# Stepwise changes to a nanobody against an Actinomycetes calcium-binding protein

The target is a calcium-binding protein from Actinomycetes.

Target sequence: MTSLSDAELDALVEQAIVDAYDEREQHAAFHALLEEHLIMPFQTSVLGVQVTVTKIDTSPGGEIVGICTRGKHRQAIGILSLPLPTPRPVGAEWIDAYRHWAC

Starting nanobody, numbered sequentially along its chain: QVQLQESGGGLVQPGGSLRLSCAASGFDDDNNVMSWVRQAPGEGREWVSSILIVIGKVYYADSVKGRFTIARDNVKNTLYLLMDSLKSDDTAVYYCARLRRPGRVLRYSWGQGTQVTVSS

Predicted structure:
């Protein structure tokens, strides 16, 4: 998927938050959309190390995170900080919309 | 502030057609997104369709693709929803909506809505 314009991202944000009234509900709506639409697992490289992103979760601070694994090692990385592979996983436009909403 | 007034709803048989209108006034529309949203009794709001005002790109919910058409008349500052092949599941109050993001605060503007009833 190619990069979306700000106006296109606004349209995705509207779709995500149409039934969410406050910031907490809106954040939860993005979490649900990412769980539903971001196709996992997918592989990516973090600081030169290949990891598998296996699921979406919420950090103790409320940030949406990807659960990354490599062998027996597991780490949560903020989904907005996670490098994405080429080609991007199906549903990655919802990460872009979440970033646009958050920023 | 944008003011939104919906019209064009009514009672129609399955398979019928309606054209909804939304008059927008009182604000600059540049680089804005306008949308149709519907709400059936006892349910949450459902996004139906959006149009990017400047470039005219349109988006539809899967439930209405191929049956509904969103359009805008820039001269009249009017948003339309052309609904064809109506089904009982389309029964709802339809709202014209505009979402803005001044800073991190979301401001949602919508009118009182127009009732669409598709009787079986």
């Amino acid at each position: 998927m190619t990069s979306l314009s700000d106006a296109e991202l606004d349209a995705l944000v509207e779709q995500a938050i149409v039934d969410a009234y406050d910031e907490r509900e809106q954040h939860a709506a993005f979490h649900a959309l990412l769980e539903e639409h971001l196709i996992m697992p997918f592989q990516t490289s973090v600081l030169g190390v290949q990891v598998t992103v296996t699921k979406i979760d919420t950090s103790p601070g409320g940030e949406i995170v990807g659960i990354c694994t490599r062998g027996k090692h597991r780490q949560a990385i903020g989904i907005l900080s996670l490098p994405l592979p080429t080609p991007r996983p199906v549903g990655a436009e919802w990460i872009d919309a979440y970033r646009h909403w958050a920023c | 502030q944008v003011q939104l007034q919906e019209s064009g709803g009514g009672l129609v048989q399955p398979g019928g057609s309606l054209r909804l209108s939304c008059a927008a006034s009182g604000f600059d529309d540049d680089n804005n997104v306008m949308s149709w949203v519907r709400q059936a009794p006892g349910e949450g709001r459902e996004w139906v369709s959006s149009i990017l005002i400047v470039i005219g790109k349109v988006y539809y919910a899967d439930s209405v693709k191929g049956r509904f058409t969103i359009a805008r008349d820039n001269v009249k500052n009017t948003l339309y929803l052309l609904m064809d092949s109506l089904k009982s599941d389309d029964t709802a109050v339809y709202y014209c909506a505009r979402l803005r993001r001044p800073g991190r605060v979301l401001r949602y503007s919508w009118g009182q809505g127009t009732q669409v009833t598709v009787s079986s």

Every structure and binding outcome here is a computed prediction, and nothing has been measured.

## Step 1: Val33→Thr

With Val33→Thr in the nanobody's CDR1, predicted binding deteriorates relative to the starting design. Threonine keeps valine's branched shape but swaps a methyl for a hydroxyl. Neither design can be placed reliably on the target, so contacts cannot explain the loss. The start remains the incumbent, the design on which the next step builds.

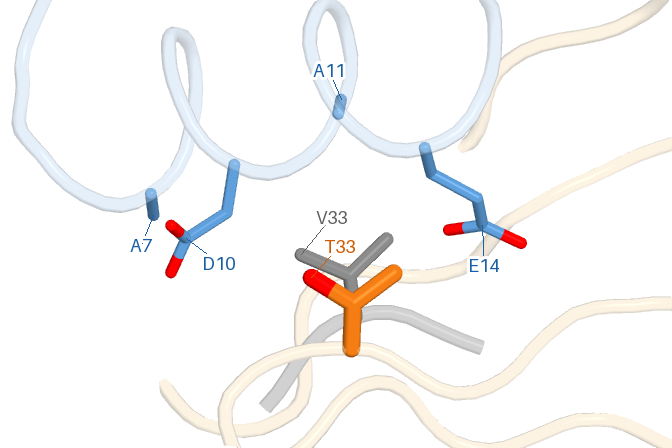
Val33→Thr with the old side chain in gray, the new one in orange, and target Ala7, Asp10, Ala11 and Glu14 in blue. In every panel, a dashed line is a polar contact in that particular model; the discussion ignores those that don't recur across predictions.

## Step 2: Leu52→Phe/Lys57→Tyr/Leu99→Lys/Arg101→Trp

Leu52→Phe/Lys57→Tyr/Leu99→Lys/Arg101→Trp is likely a setback. Two aromatic rings enter CDR2, while CDR3 gains a ring and has a positive charge relocated. The binding mode stays uncertain, and no single replacement can be blamed. All four are dropped.

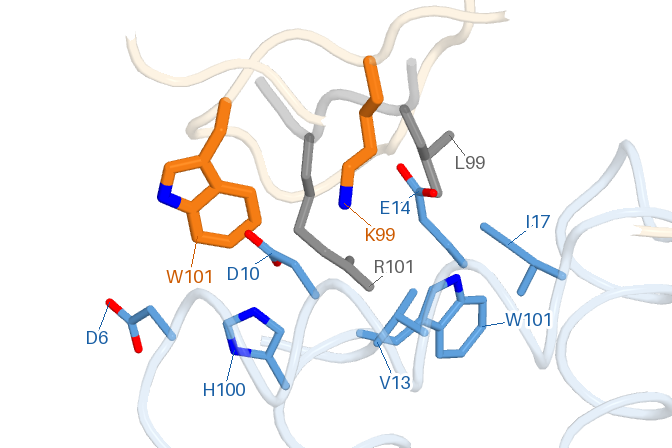
Leu99→Lys/Arg101→Trp with target Asp10, Val13, Glu14, Ile17, His100 and Trp101.

## Step 3: Val33→Tyr

Basically, Val33→Tyr pushes predicted binding downward. A large aromatic side chain in this CDR1 position yields no trustworthy complex, just as the small threonine did not, so the cause is unclear. Valine stays.

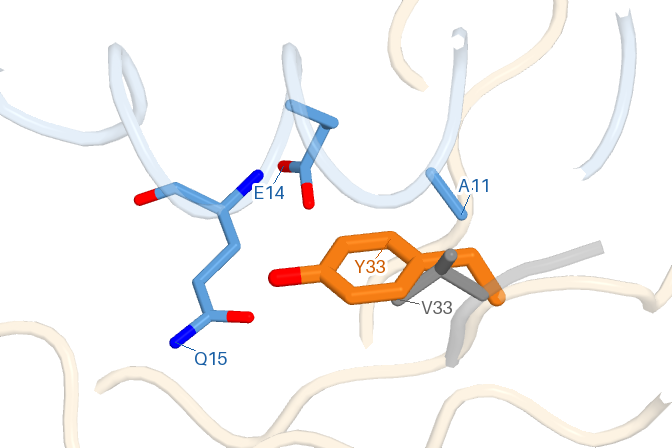
Val33→Tyr with target Ala11, Glu14 and Gln15, the old binder overlaid on the new pose.

## Step 4: Leu106→Tyr

With Leu106→Tyr in CDR3, predicted binding improves greatly over the incumbent, and a well-defined complex appears. Tyr106 hydrogen-bonds to target Asp10 and His100 and rests against target Val13, Ile17 and Trp101.

Tyrosine plausibly suits this helical patch because it offers both a broad ring for the hydrophobic residues and a hydroxyl for their polar neighbours. Leucine has neither feature. This design becomes the incumbent.

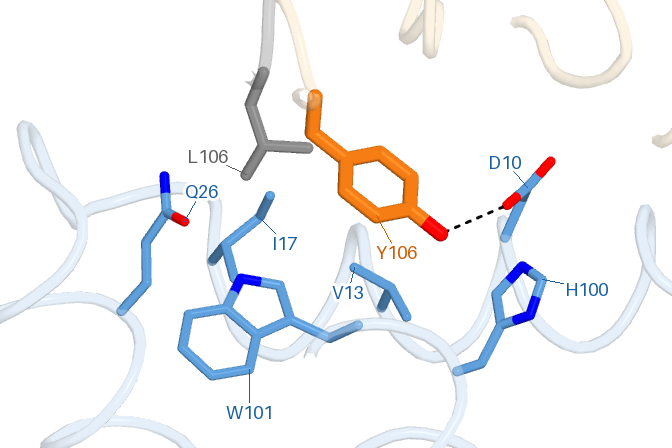
Leu106→Tyr with target Asp10, Val13, Ile17, Gln26, His100 and Trp101.

## Step 5: Asn32→Ile

Asn32→Ile in CDR1 is likely a wash. Asparagine touches target Ala7, whereas isoleucine leans on target Asp10. Binder Leu52 gains contact with target Ala11, but framework residues Arg45 and Trp47 lose their packing against target Val18 and Glu14, respectively. These shifts may cancel, and the incumbent keeps Asn32.

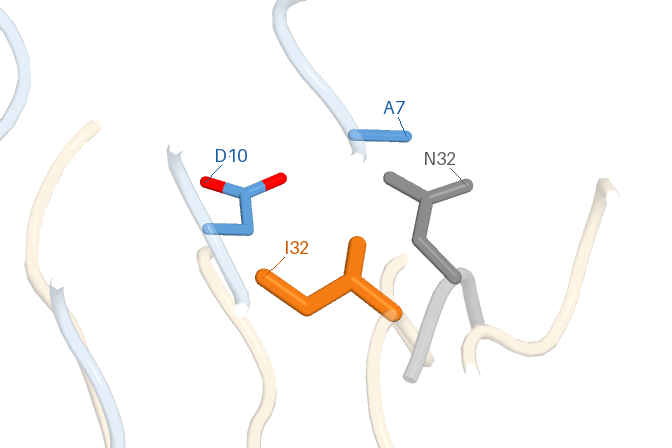
Asn32→Ile with target Ala7 and Asp10.

## Step 6: Arg104→Ile

Arg104→Ile in CDR3 pushes modelled binding downward. Arginine hydrogen-bonds to the backbone of Cys103, the target's last residue, while isolecine finds no lasting partner. A short, nonpolar side chain cannot supply that bond, which probably explains the loss. Arg104 stays.

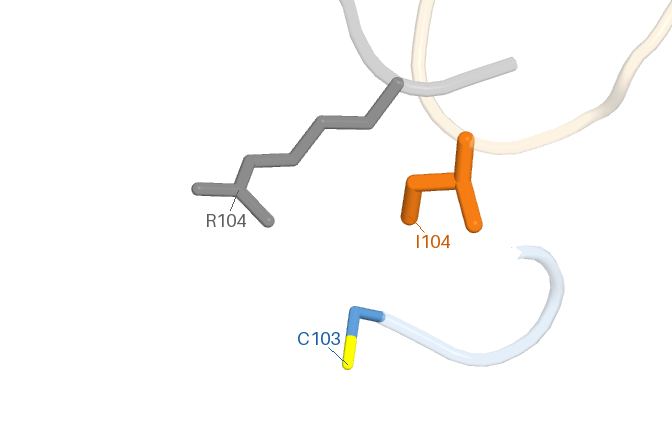
Arg104→Ile with target Cys103.

## Step 7: Tyr108→Phe

With Tyr108→Phe in CDR3, computed binding improves on the incumbent. Tyrosine hydrogen-bonds to target Glu14 and lies against both it and Val18. Phenylalanine gives up the bond, keeps that packing and adds target Ile17.

Elsewhere, binder Trp47 loses its contact with target Glu14, and binder Ser50 and Tyr106 lose hydrogen bonds to target Glu14 and Asp10, respectively. A better nonpolar fit apparently outweighs these losses, so hydrogen bonds alone are a poor guide. Phe108 is carried forward.

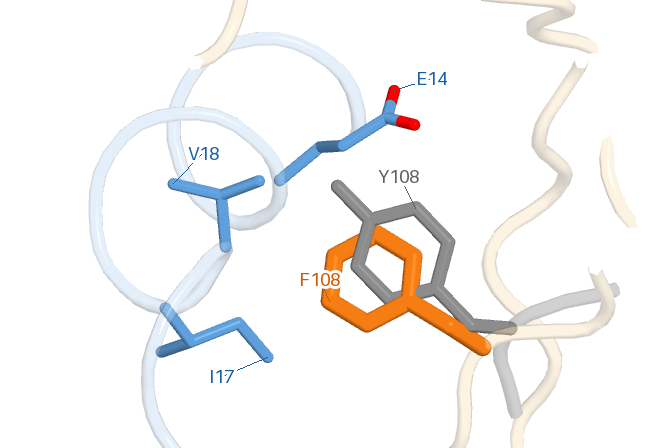
Tyr108→Phe with target Glu14, Ile17 and Val18.

## Step 8: Asn32→Ile

Asn32→Ile, now alongside Phe108, is likely a setback. Asparagine's contact with target Ala7 goes, and this time isoleucine finds no stable substitute. Binder Ser50 and Tyr106 gain hydrogen bonds, but binder Leu99 loses contact with target Val13 and Ile17. That hydrophobic loss may be why a previously neutral replacement now costs something. The incumbent stands.

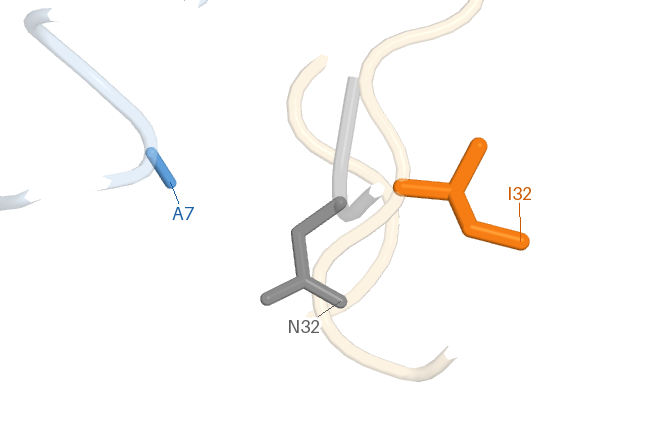
Asn32→Ile with target Ala7.

## Step 9: Leu52→Gln

Basically, Leu52→Gln in CDR2 pushes predicted binding sharply downward. Leucine touches target Ala7 and Glu8, while glutamine keeps only Ala7. Binder Arg45 also loses its packing against target Asp19, and new hydrogen bonds from binder Ser50 and Tyr106 do not compensate. A polar amide may suit this part of the helix less well than compact, nonpolar leucine, which stays.

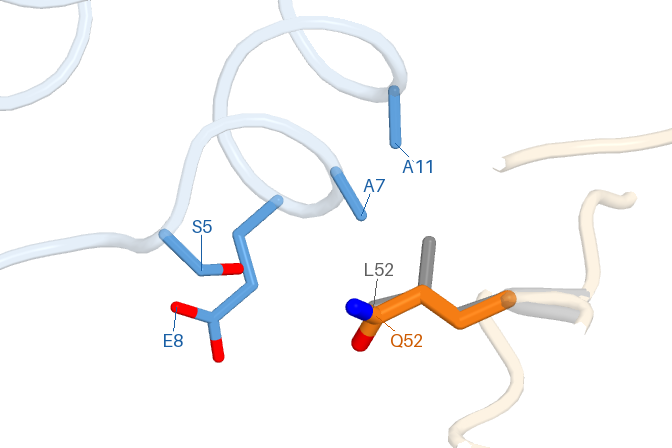
Leu52→Gln with target Ser5, Ala7, Glu8 and Ala11.

## Step 10: Ser35→Thr/Ser50→Arg/Leu52→Trp/Tyr106→Phe

With Ser35→Thr/Ser50→Arg/Leu52→Trp/Tyr106→Phe, predicted binding deteriorates severely, and the complex becomes uncertain. In the incumbent, Ser35 hydrogen-bonds to target Glu14, Ser50 grazes that same residue, and Leu52 meets target Ala7 and Glu8. Binder Tyr106 covers target Val13, Ile17 and Trp101.

Added bulk in CDR1 and CDR2 may crowd the helix, and the missing tyrosine hydroxyl may matter too, but the effects cannot be separated. None of the four is kept.

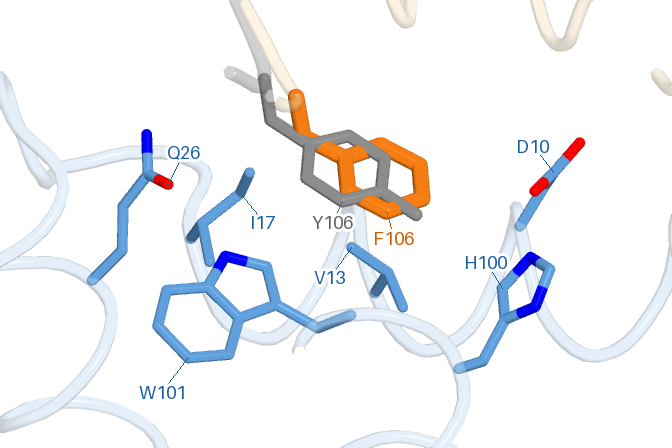
Tyr106→Phe with target Asp10, Val13, Ile17, Gln26, His100 and Trp101.

## Step 11: Asn31→Thr/Asn32→Ile/Leu99→Phe/Val105→Arg

Asn31→Thr/Asn32→Ile/Leu99→Phe/Val105→Arg is likely an improvement. In CDR1, position 31 makes no lasting contact before or after, and position 32 shifts from target Ala7 to Asp10. In CDR3, Phe99 meets target Val13, Glu14 and Ile17, as leucine does. Arg105 forms a salt bridge with target Glu23, which valine only brushes.

Binder Val33 moves from target Ala11 to Glu14, binder Leu52 picks up that alanine, and binder Ser50 bonds to that glutamate. Binder Tyr106 loses a backbone hydrogen bond to target Gln26. The larger ring and the charge pair could both help, though neither is tested alone here. All four replacements enter the incumbent.

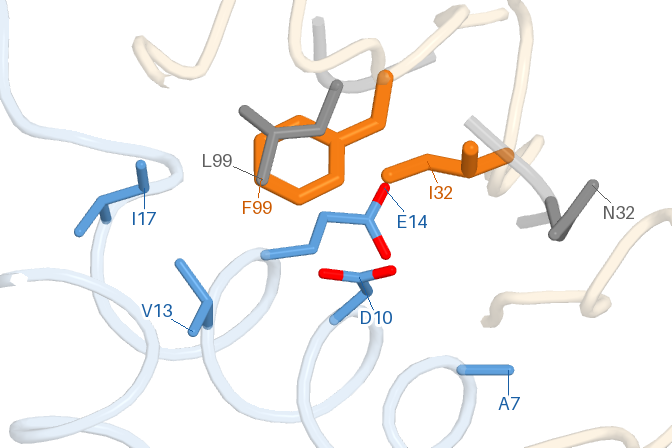
Leu99→Phe/Asn32→Ile with target Ala7, Asp10, Val13, Glu14 and Ile17.

## Step 12: Leu52→Phe

Leu52→Phe pushes expected binding steeply downward. The ring keeps leucine's contacts with target Ala7 and Ala11 but trades Glu8 for Asp10. Binder Val33 loses target Asp10 and Glu14, and binder Arg101 loses its hydrogen bond to the backbone of target Trp101. Together with the glutamine result, this suggests that position 52 depends on shape as well as hydrophobicity. Leucine stays.

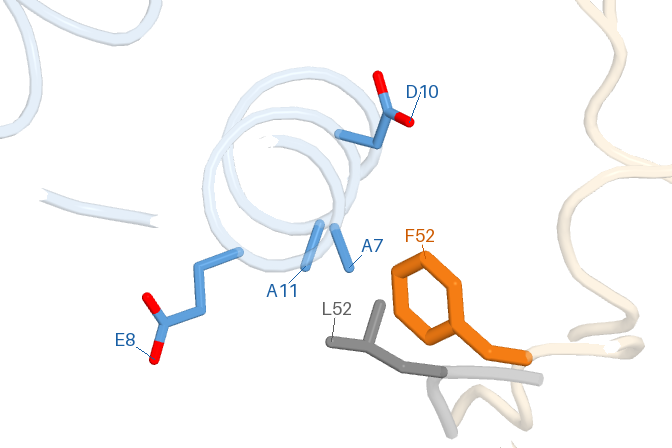
Leu52→Phe with target Ala7, Glu8, Asp10 and Ala11.

## Step 13: Ser50→Asp

With Ser50→Asp in CDR2, modelled binding falls far below the incumbent's. Serine hydrogen-bonds to target Glu14, whereas aspartate puts a negative charge beside it. The repulsion probably outweighs a new hydrogen bond to target Gln15. Binder Val33 also loses target Asp10 and Glu14, and binder Arg45 loses target Tyr21. Ser50 is retained.

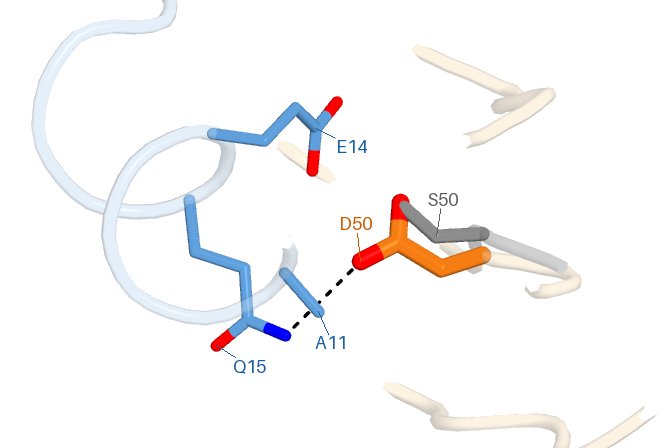
Ser50→Asp with target Ala11, Glu14 and Gln15.

## Step 14: Arg104→Ile

Arg104→Ile, tried on the current incumbent, is likely a major setback. It again removes the side chain that bonds to the backbone of target Cys103, and now the whole nanobody lacks a reliable placement. The repeated loss suggests that this arginine helps anchor CDR3. It stays.

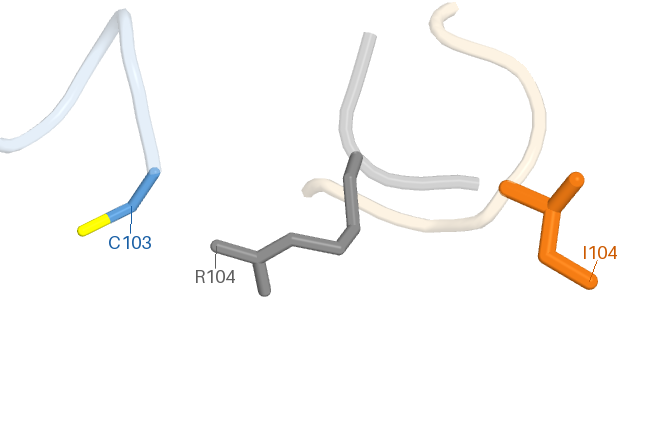
Arg104→Ile with target Cys103, the variant overlaid on the earlier design's pose.

## Step 15: Ile32→Arg

Basically, Ile32→Arg moves predicted binding nowhere. Arginine keeps isoleucine's contact with target Asp10 and adds a salt bridge to it, while binder Tyr106 loses contact with target Ile17. That loss, or the cost of stripping water from the charges, may offset the bridge. The incumbent keeps Ile32.

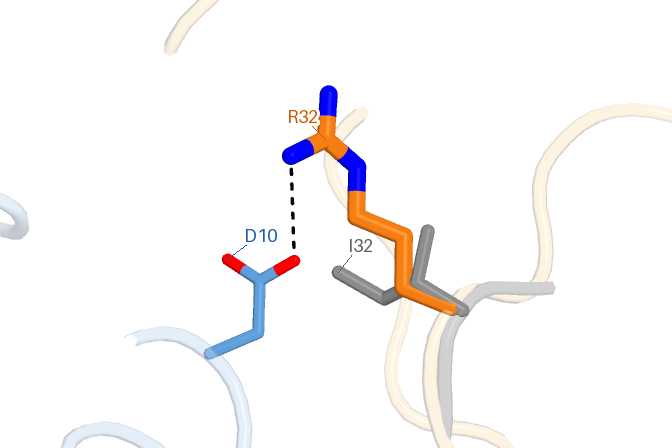
Ile32→Arg with target Asp10.

## Step 16: Arg104→Ser

With Arg104→Ser, computed binding deteriorates greatly, and no dependable complex remains. Unlike isoleucine, serine has a side chain that can donate a hydrogen bond, but it is probably too short to reach the backbone of target Cys103. Both replacements also remove a positive charge facing an acidic target, so reach, charge or both may matter. Arg104 is kept.

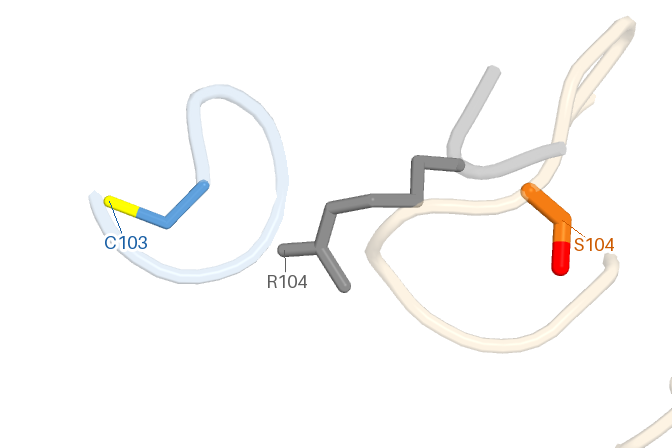
Arg104→Ser with target Cys103.

## Step 17: Tyr106→His

Tyr106→His is likely a large setback, leaving the binding mode unresolved. In the incumbent, tyrosine hydrogen-bonds to target Asp10 and His100 and nestles among target Asp10, Val13, Ile17 and Trp101. Histidine is aromatic but smaller and more polar, and presumably cannot cover the patch while reaching both partners. Tyr106 stays.

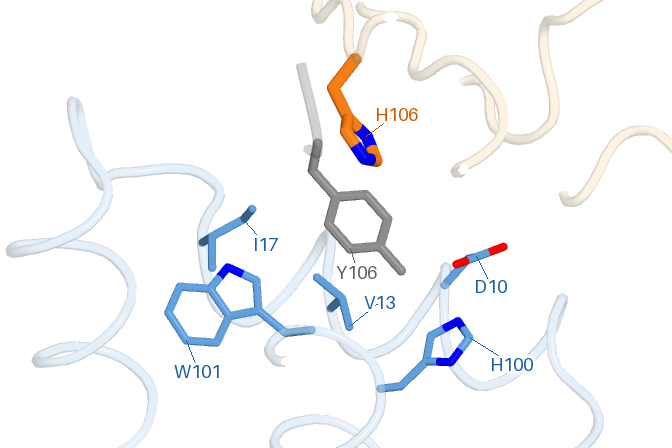
Tyr106→His with target Asp10, Val13, Ile17, His100 and Trp101, the variant overlaid on the earlier design's pose.

## Step 18: Ser35→Pro/Ser50→Gly/Tyr106→Arg/Phe108→Leu

Ser35→Pro/Ser50→Gly/Tyr106→Arg/Phe108→Leu pushes predicted binding far downward, with no convincing placement left. Both serine hydroxyls that bond to target Glu14 disappear, as do two CDR3 rings that together cover target Val13, Ile17, Val18 and Trp101. Proline may also distort the nanobody's strand. Any of these could contribute, and the set is discarded.

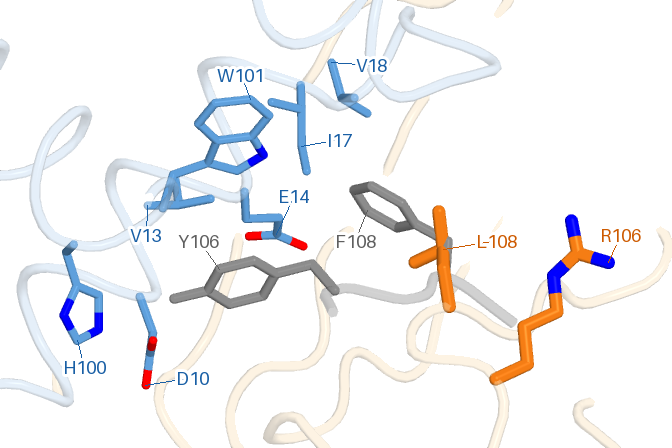
Tyr106→Arg/Phe108→Leu with target Val13, Glu14, Ile17, Val18 and Trp101, the variant overlaid on the earlier design's pose.

## Step 19: Arg105→His

With Arg105→His in CDR3, predicted binding persists about unchanged. A hydrogen bond to target Glu23 takes the place of the salt bridge, suggesting that a polar partner is enough here without a full charge. The incumbent keeps Arg105.

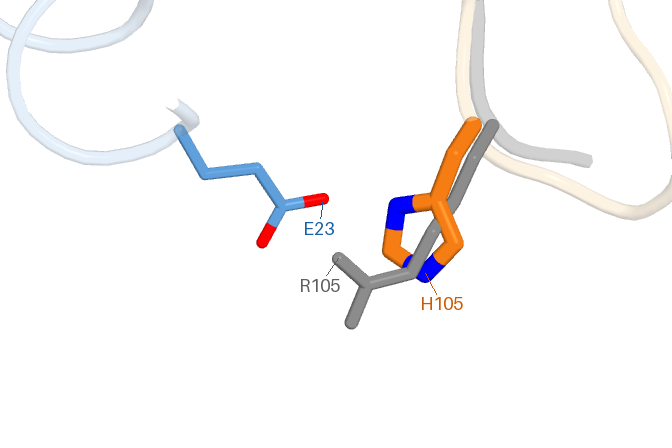
Arg105→His with target Glu23.

## The resulting design

The best design is the one from step 11, carrying Asn31→Thr/Asn32→Ile/Leu99→Phe/Val105→Arg/Leu106→Tyr/Tyr108→Phe. It is predicted to bind far better than the start, through a confidently modelled interface.

Final sequence: QVQLQESGGGLVQPGGSLRLSCAASGFDDDTIVMSWVRQAPGEGREWVSSILIVIGKVYYADSVKGRFTIARDNVKNTLYLLMDSLKSDDTAVYYCARFRRPGRRYRFSWGQGTQVTVSS

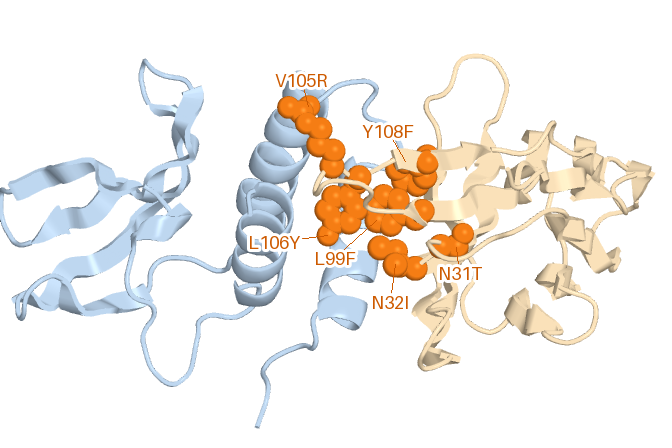
The whole final complex, with the target in pale blue, the binder in pale orange and side chains that differ from the start as orange spheres.

## What this target wants from a binder

The predictions favor aromatic CDR3 side chains over the target's hydrophobic Val13, Ile17, Val18 and Trp101. Binder Tyr106 has the strongest support, combining packing with hydrogen bonds to target Asp10 and His100. Position 108 prefers phenylalanine to tyrosine. Phe99 shares this surface, though its own contribution is not isolated.

Around that core, they favor small hydrogen-bond donors at binder positions 35 and 50 facing target Glu14, leucine at 52, and arginine at 104 reaching the target's terminal backbone. Binder position 105 accepts arginine or histidine, and 32 accepts isoleucine or arginine. The modelled interface also includes a salt bridge from binder Lys57 to target Glu8, bonds from binder Arg101 to the backbone of target His100 and Trp101, and framework Val37, Arg45 and Trp47 around target Val18, none of them tested individually.

The predictions argue against a negative charge beside target Glu14, glutamine or a bulky ring at binder position 52, short uncharged residues at 104, and histidine at 106. They also give little reason to add a hydrogen bond or salt bridge when it comes at the expense of hydrophobic packing.